Designing a nanobody against a cyanobacterial ferredoxin

The site on this ferredoxin from Cyanophyceae poses a problem of mixed chemistry. Its helices and loops set arginines and glutamates beside leucines and aromatic rings, so a binder has to cover nonpolar surface without stranding charges away from water. All structures and binding outcomes here come from a prediction model rather than from measurement.

Target sequence: MSEVSRLQETVNNLALQKIQRHIFLCADQTKPKCCSHEAGVESWNYLKRRLSELKLDQPNSDPSCLVFRTKANCLRVCCSGPILLIYPEGVWYQKATPEVIERIIQEHLLNNCLVEEYLFLHRCLPNSELQTDQVP

Starting nanobody sequence: QVQLQESGGGLVQAGGSLRLSCAASGTIDDDYDAGWYRQAPGKEREFVATIVSSGFKTYADSVKGRFTISRDNAKNTVYLQMNSLKPEDTAVYYCAVTLLSRGRKTYWGQGTQVTVSS

Folding the sequences together gives this model.
Amino acid sequence: MSEVSRLQETVNNLALQKIQRHIFLCADQTKPKCCSHEAGVESWNYLKRRLSELKLDQPNSDPSCLVFRTKANCLRVCCSGPILLIYPEGVWYQKATPEVIERIIQEHLLNNCLVEEYLFLHRCLPNSELQTDQVP
Amino acid sequence: QVQLQESGGGLVQAGGSLRLSCAASGTIDDDYDAGWYRQAPGKEREFVATIVSSGFKTYADSVKGRFTISRDNAKNTVYLQMNSLKPEDTAVYYCAVTLLSRGRKTYWGQGTQVTVSS
């Protein structure tokens, strides 16, 4: 199987073109500046388990709710961790312990309401101006 | 199919207590999340509390320390103990159950009115 075919099969199996939200969690850090290593691992394991239990990370259940997750070694915010970031909304949450993560799941992911107490930045990124048809 | 029956709502004076019950009927196992939500007139529904399948409990900040969620798996019943009630707790309270073994299907009760007078 060619490398291109394997990539396309992976894209299709993960439904990458259909993700609605992408969560980044600062965890398993080489240098634990935002929180302790143990706190980050605990929060990551909780997030992974709960998204799976709710089928939010599975492309075959309800693609209108598909949530991707990535463990980030560092999000460069070196305090008040674990730090949890959600795109496309551009919402940054502090102190993302398992209790806070469950509130984010219930309120933000399932009910589209911000968890204001733990939010410290809300910045939706600008639209891309990338173009493919420019000919001089 | 799962059907949810709430009970325990009513009129109570500020500072009082109520216990809401949510009885689930139909075929369910112990692998579910349960929660309580509320909606006051003219407002959006808001999260109150959840108890996940492992027993981990989570509360909205506005009710933490005053409300306790629990469940009795033998009776397939979820409870919300509401203490130190305030007028701002006045709302219709809805029970929700999400069956993890049947893909994230969520069932809702019809709601029970809680009214807290000053």

Numbering runs sequentially along each chain and follows no antibody scheme. Each candidate carries one edit to the nanobody and is compared with the parent, the best design up to that point.

1. What does proline in place of Ser54 do? This CDR2 serine just brushes the target's Arg49. The candidate is predicted to bind worse, and the parent stays. The model cannot place it reliably on the target, so its contacts are unknown. Proline restricts the backbone and removes an amide hydrogen, which may disturb the loop.

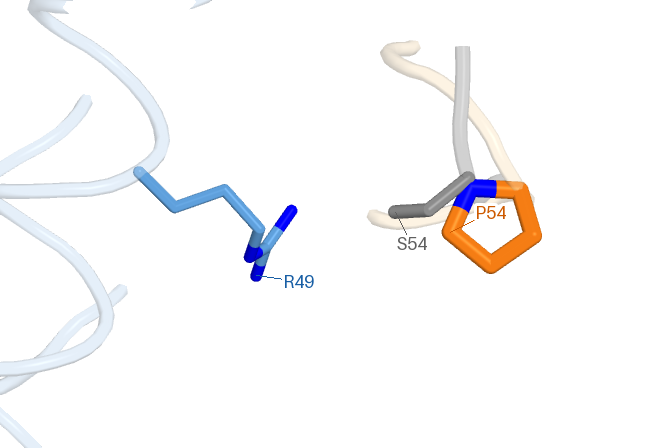
Proline in place of Ser54, laid onto the parent's pose near the target's Arg49, with the old side chain gray, the new one orange and target residues blue. Throughout, dashed lines are the polar contacts of just the one model drawn; a bond that most other predictions lack is treated as absent in the text.

2. How does glycine in place of Ser54 fare? It removes the side chain that grazes the target's Arg49. This edit is predicted to destabilize the complex and is dropped. Again no dependable pose emerges. Since glycine is flexible, stiffness alone seems unlikely to account for both losses.

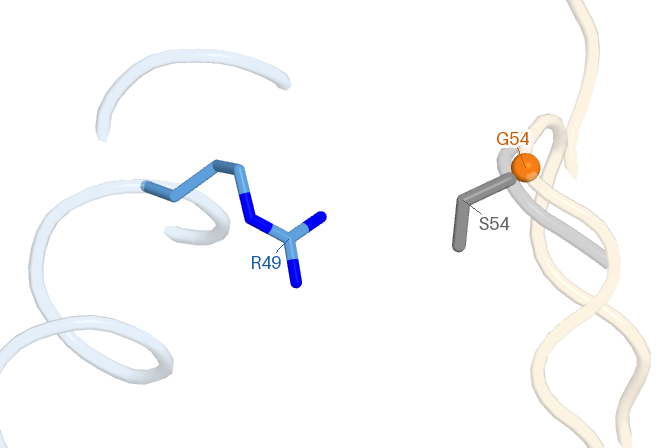
Glycine in place of Ser54, shown with the target's Arg49.

3. What about asparagine in place of Ser54? A larger polar group replaces the hydroxyl near the target's Arg49. The candidate is inferior by the score, so serine remains. Its placement is also uncertain. Together these variants suggest that serine's small, polar side chain supports the loop's shape, though its faint target contact cannot explain the results.

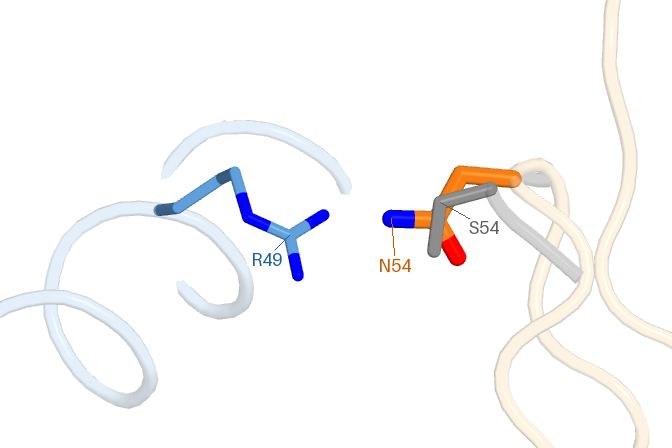
Asparagine in place of Ser54, shown with the target's Arg49.

4. What follows from alanine in place of Thr58? This CDR2 threonine rests against the target's Glu99, Glu102 and Arg103. The candidate is predicted to bind far better and becomes the parent. Alanine keeps the glutamate contacts but no longer reaches Arg103, while the binder's Arg104 gains contact with the target's Cys65. A smaller side chain probably relieves crowding against the helix and lets the nanobody settle.

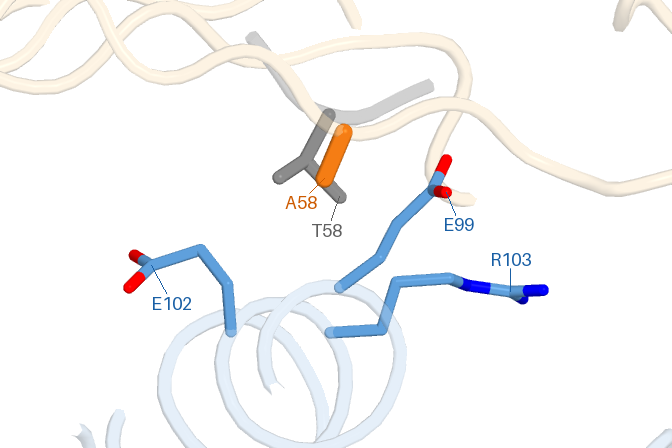
Alanine in place of Thr58, with the target's Glu99, Glu102 and Arg103.

5. What happens with glutamate in place of Leu100? In the parent, this CDR3 leucine lies against the target's Leu54. Predicted binding is worse, and the edit is discarded. The nanobody adopts a different pose, with the glutamate only skimming the target's Lys48. A carboxylate is costly to strip of water and is probably a poor partner for the leucine in the earlier pose.

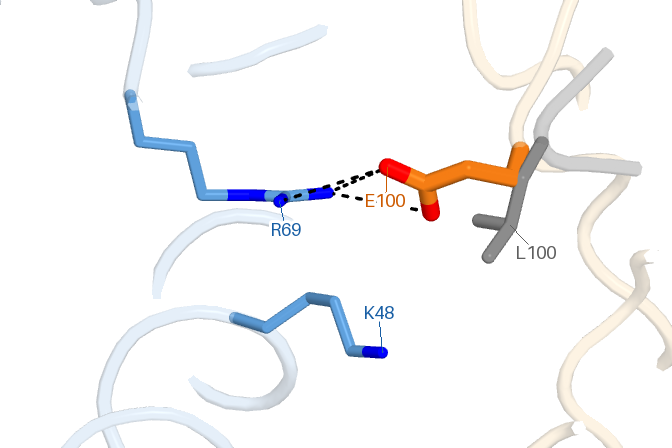
Glutamate in place of Leu100, with the parent laid onto the new pose near the target's Lys48 and Arg69.

6. Does glycine in place of Arg102 matter? This CDR3 arginine has no lasting contact with the target. The edit is predicted to stabilize the complex and joins Ala58 in the new parent. Glycine makes no consistent contact either, so the interface does not explain the gain. It may help the loop turn more easily.

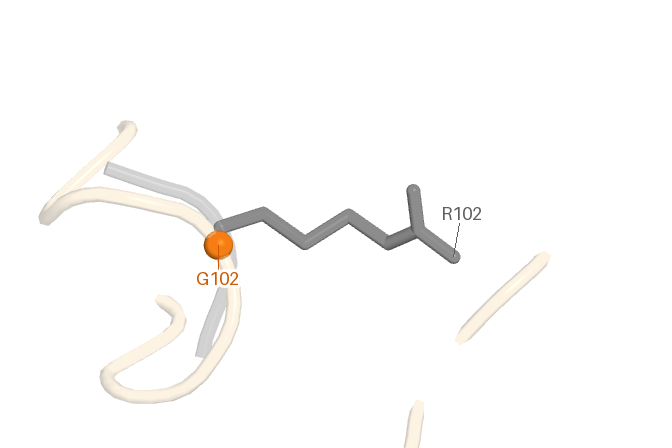
Glycine in place of Arg102, with no target residue near enough to draw.

7. How does isoleucine in place of Thr98 compare? The threonine, in CDR3, lightly meets the target's Leu54. The candidate is superior by the score, and the parent now carries Ala58, Gly102 and Ile98. Isoleucine grazes the target's Leu54, Gln106 and Leu110, and the binder's Asp33 gains a hydrogen bond to Gln106. A longer, nonpolar side chain plausibly suits the neighboring leucines better than a hydroxyl does.

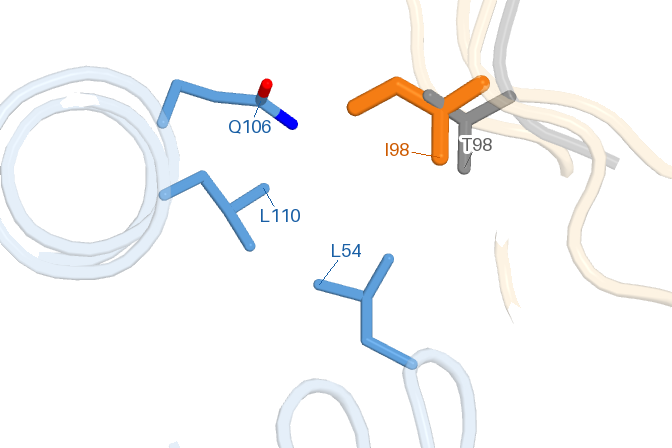
Isoleucine in place of Thr98, with the target's Leu54, Gln106 and Leu110.

8. What is the effect of valine in place of Arg104? This CDR3 arginine hydrogen bonds to the backbone of the target's Leu54 and lies along Leu54, Leu56 and Cys65. The candidate is predicted to bind far worse and is set aside. Valine touches the target's Leu56, Cys65 and Leu110, and the binder's Leu100 picks up the target's Glu53. However, position 104 loses both its hydrogen bond and its packing with Leu54. Arginine's long stem and polar tip apparently do a double job that valine cannot.

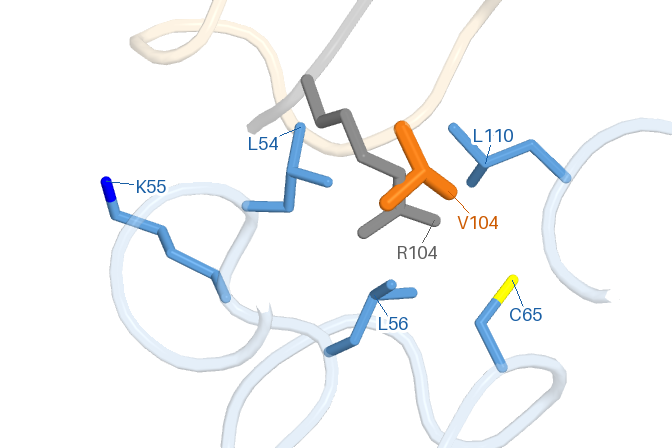
Valine in place of Arg104, with the target's Leu54, Lys55, Leu56, Cys65 and Leu110.

9. What does threonine in place of Val52 change? This CDR2 valine sits against the target's Arg50 and Glu102. Predicted binding is about the same, and the parent is kept. Threonine holds both contacts, probably because it shares valine's shape. The binder's Asp61 gains a salt bridge to the target's Arg103, while Ala58 loses touch with the target's Glu99.

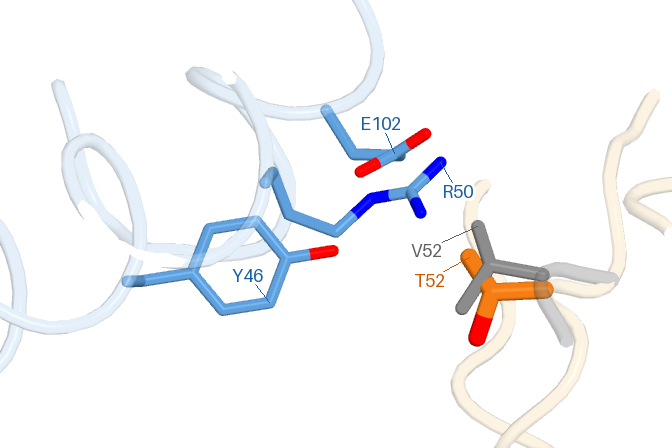
Threonine in place of Val52, with the target's Tyr46, Arg50 and Glu102.

10. Does arginine in place of Gly103 make a difference? This CDR3 glycine has no regular partner on the target. The candidate is about level by the score and is not adopted. The new arginine just reaches the target's Ser61. The binder's Asp61, Phe47 and Ile98 gain or firm up contacts with the target's Arg103, Gln106 and Leu54, respectively. Meanwhile, its Asp33 loses the bond to Gln106 and its Ala58 leaves the target's Glu99. These shifts may cancel out.

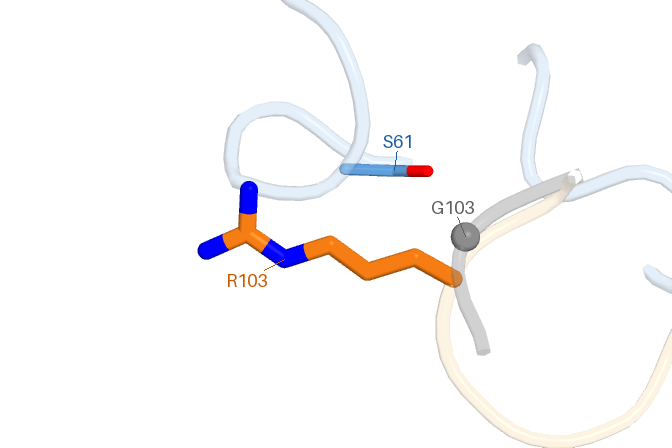
Arginine in place of Gly103, with the target's Ser61.

11. How does leucine in place of Val52 perform? The valine contacts the target's Arg50 and Glu102. The edit is predicted to destabilize the complex, so valine stays. Leucine keeps both partners, but the target's Gln106 trades its hydrogen bond with the binder's Asp33 for one with Tyr37 and also meets Phe47. The binder's Asp33 moves away from the like charge of the target's Glu102, and its Leu100 parts from the target's Leu54. Leucine branches farther from the backbone than valine or threonine, which may nudge the interface out of position.

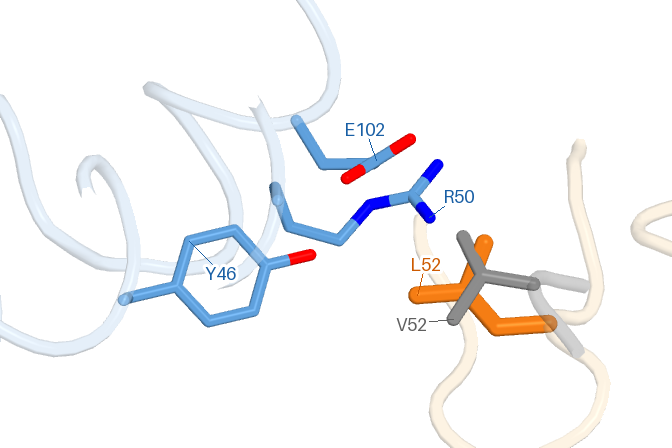
Leucine in place of Val52, with the target's Tyr46, Arg50 and Glu102.

12. What comes of tryptophan in place of Phe56? This CDR2 ring nestles against the target's Tyr46, Pro98 and Glu99. The candidate is far inferior by the score and is dropped. Tryptophan retains Tyr46 and Pro98 but loses Glu99. The larger ring system probably fits this patch less closely.

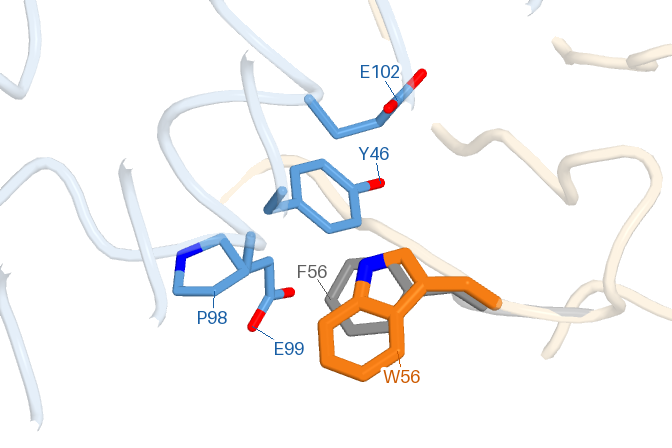
Tryptophan in place of Phe56, with the target's Tyr46, Pro98, Glu99 and Glu102.

13. What does proline in place of Lys57 bring? This CDR2 lysine makes only glancing contact with the target's Glu99. Predicted binding is far worse, and the parent stands. Proline keeps that faint contact, so contacts do not account for the loss. It may distort the backbone that positions the binder's Phe56 and Ala58, and it also removes a positive charge near the glutamate.

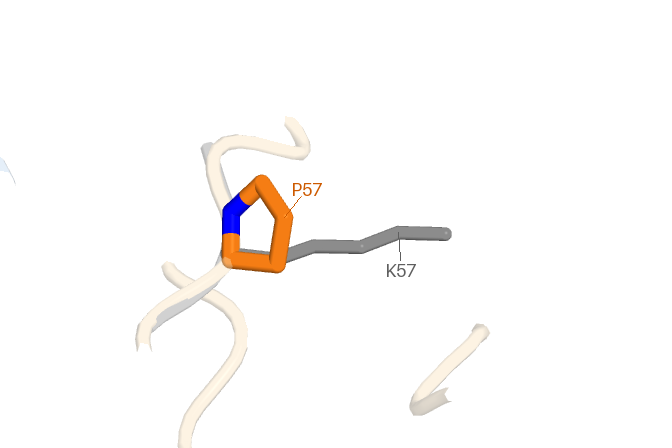
Proline in place of Lys57, with no target residue close enough to be shown.

14. Where does isoleucine in place of Val52 lead? It adds a carbon to the side chain that meets the target's Arg50 and Glu102. The complex is predicted to be about as stable as before, and valine is retained. Both contacts persist. The binder's Phe47 and Asp61 gain the target's Gln106 and Arg103, while its Asp33 and Ala58 lose Gln106 and Glu99. Isoleucine, threonine and valine all branch at the beta carbon, so that shape appears to matter more than polarity here.

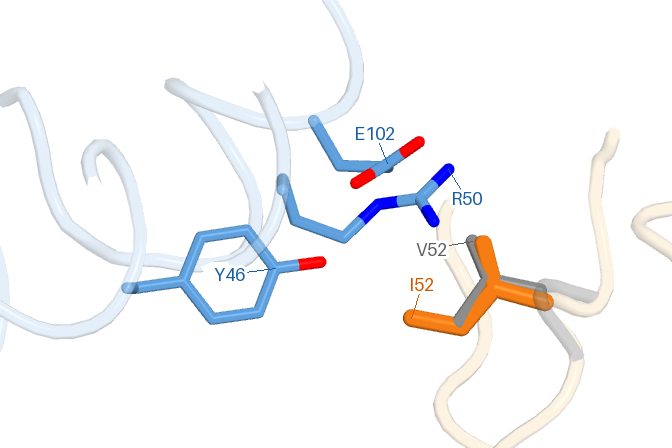
Isoleucine in place of Val52, with the target's Tyr46, Arg50 and Glu102.

15. What results from leucine in place of Tyr59? This CDR2 residue hydrogen bonds through its backbone to the target's Glu99. The candidate is predicted to bind about as well as the parent, which is kept. Leucine makes the same bond, suggesting that the interface depends little on the aromatic ring.

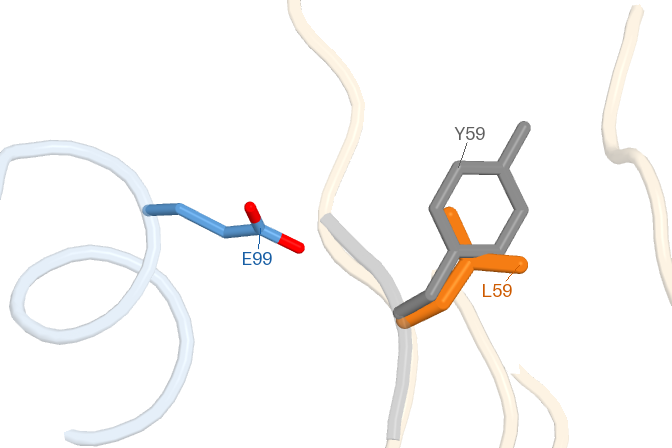
Leucine in place of Tyr59, with the target's Glu99.

The best design overall is candidate 7, which combines alanine in place of Thr58, isoleucine in place of Thr98 and glycine in place of Arg102. It is predicted to bind far better than the starting nanobody, with a confidently modelled interface.

Final sequence: QVQLQESGGGLVQAGGSLRLSCAASGTIDDDYDAGWYRQAPGKEREFVATIVSSGFKAYADSVKGRFTISRDNAKNTVYLQMNSLKPEDTAVYYCAVILLSGGRKTYWGQGTQVTVSS

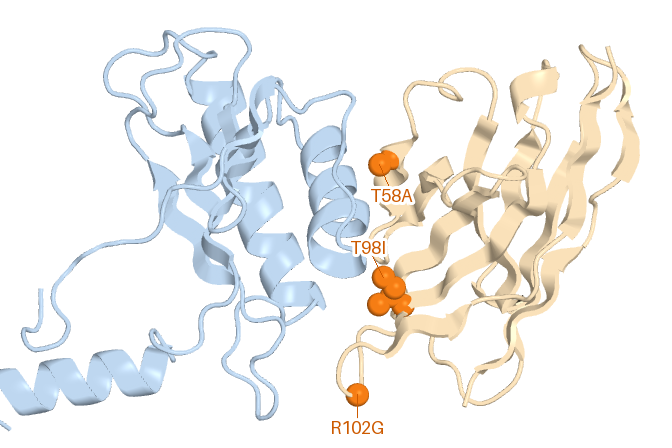
The whole final complex, with the target pale blue, the binder pale orange and side chains that differ from the start as orange spheres.

Against this target's helices, the predictions favor close-fitting CDR2 side chains: phenylalanine at binder position 56 facing the target's Tyr46, Pro98 and Glu99, a small alanine at 58, and a beta-branched residue at 52. Salt bridges link the binder's Asp33 to the target's Arg50 and the binder's Lys64 to the target's Glu99, although neither binder residue is varied here.

Around the target's Leu54, they favor nonpolar residues at binder positions 98 and 100, and arginine at 104 to combine packing with a hydrogen bond to the target's backbone. Serine is preferred at binder position 54 and glycine at 102, while 59 and 103 tolerate the replacements tried. The predictions argue against replacing the binder's Ser54, and against leucine at 52, tryptophan at 56, proline at 57, glutamate at 100 and valine at 104.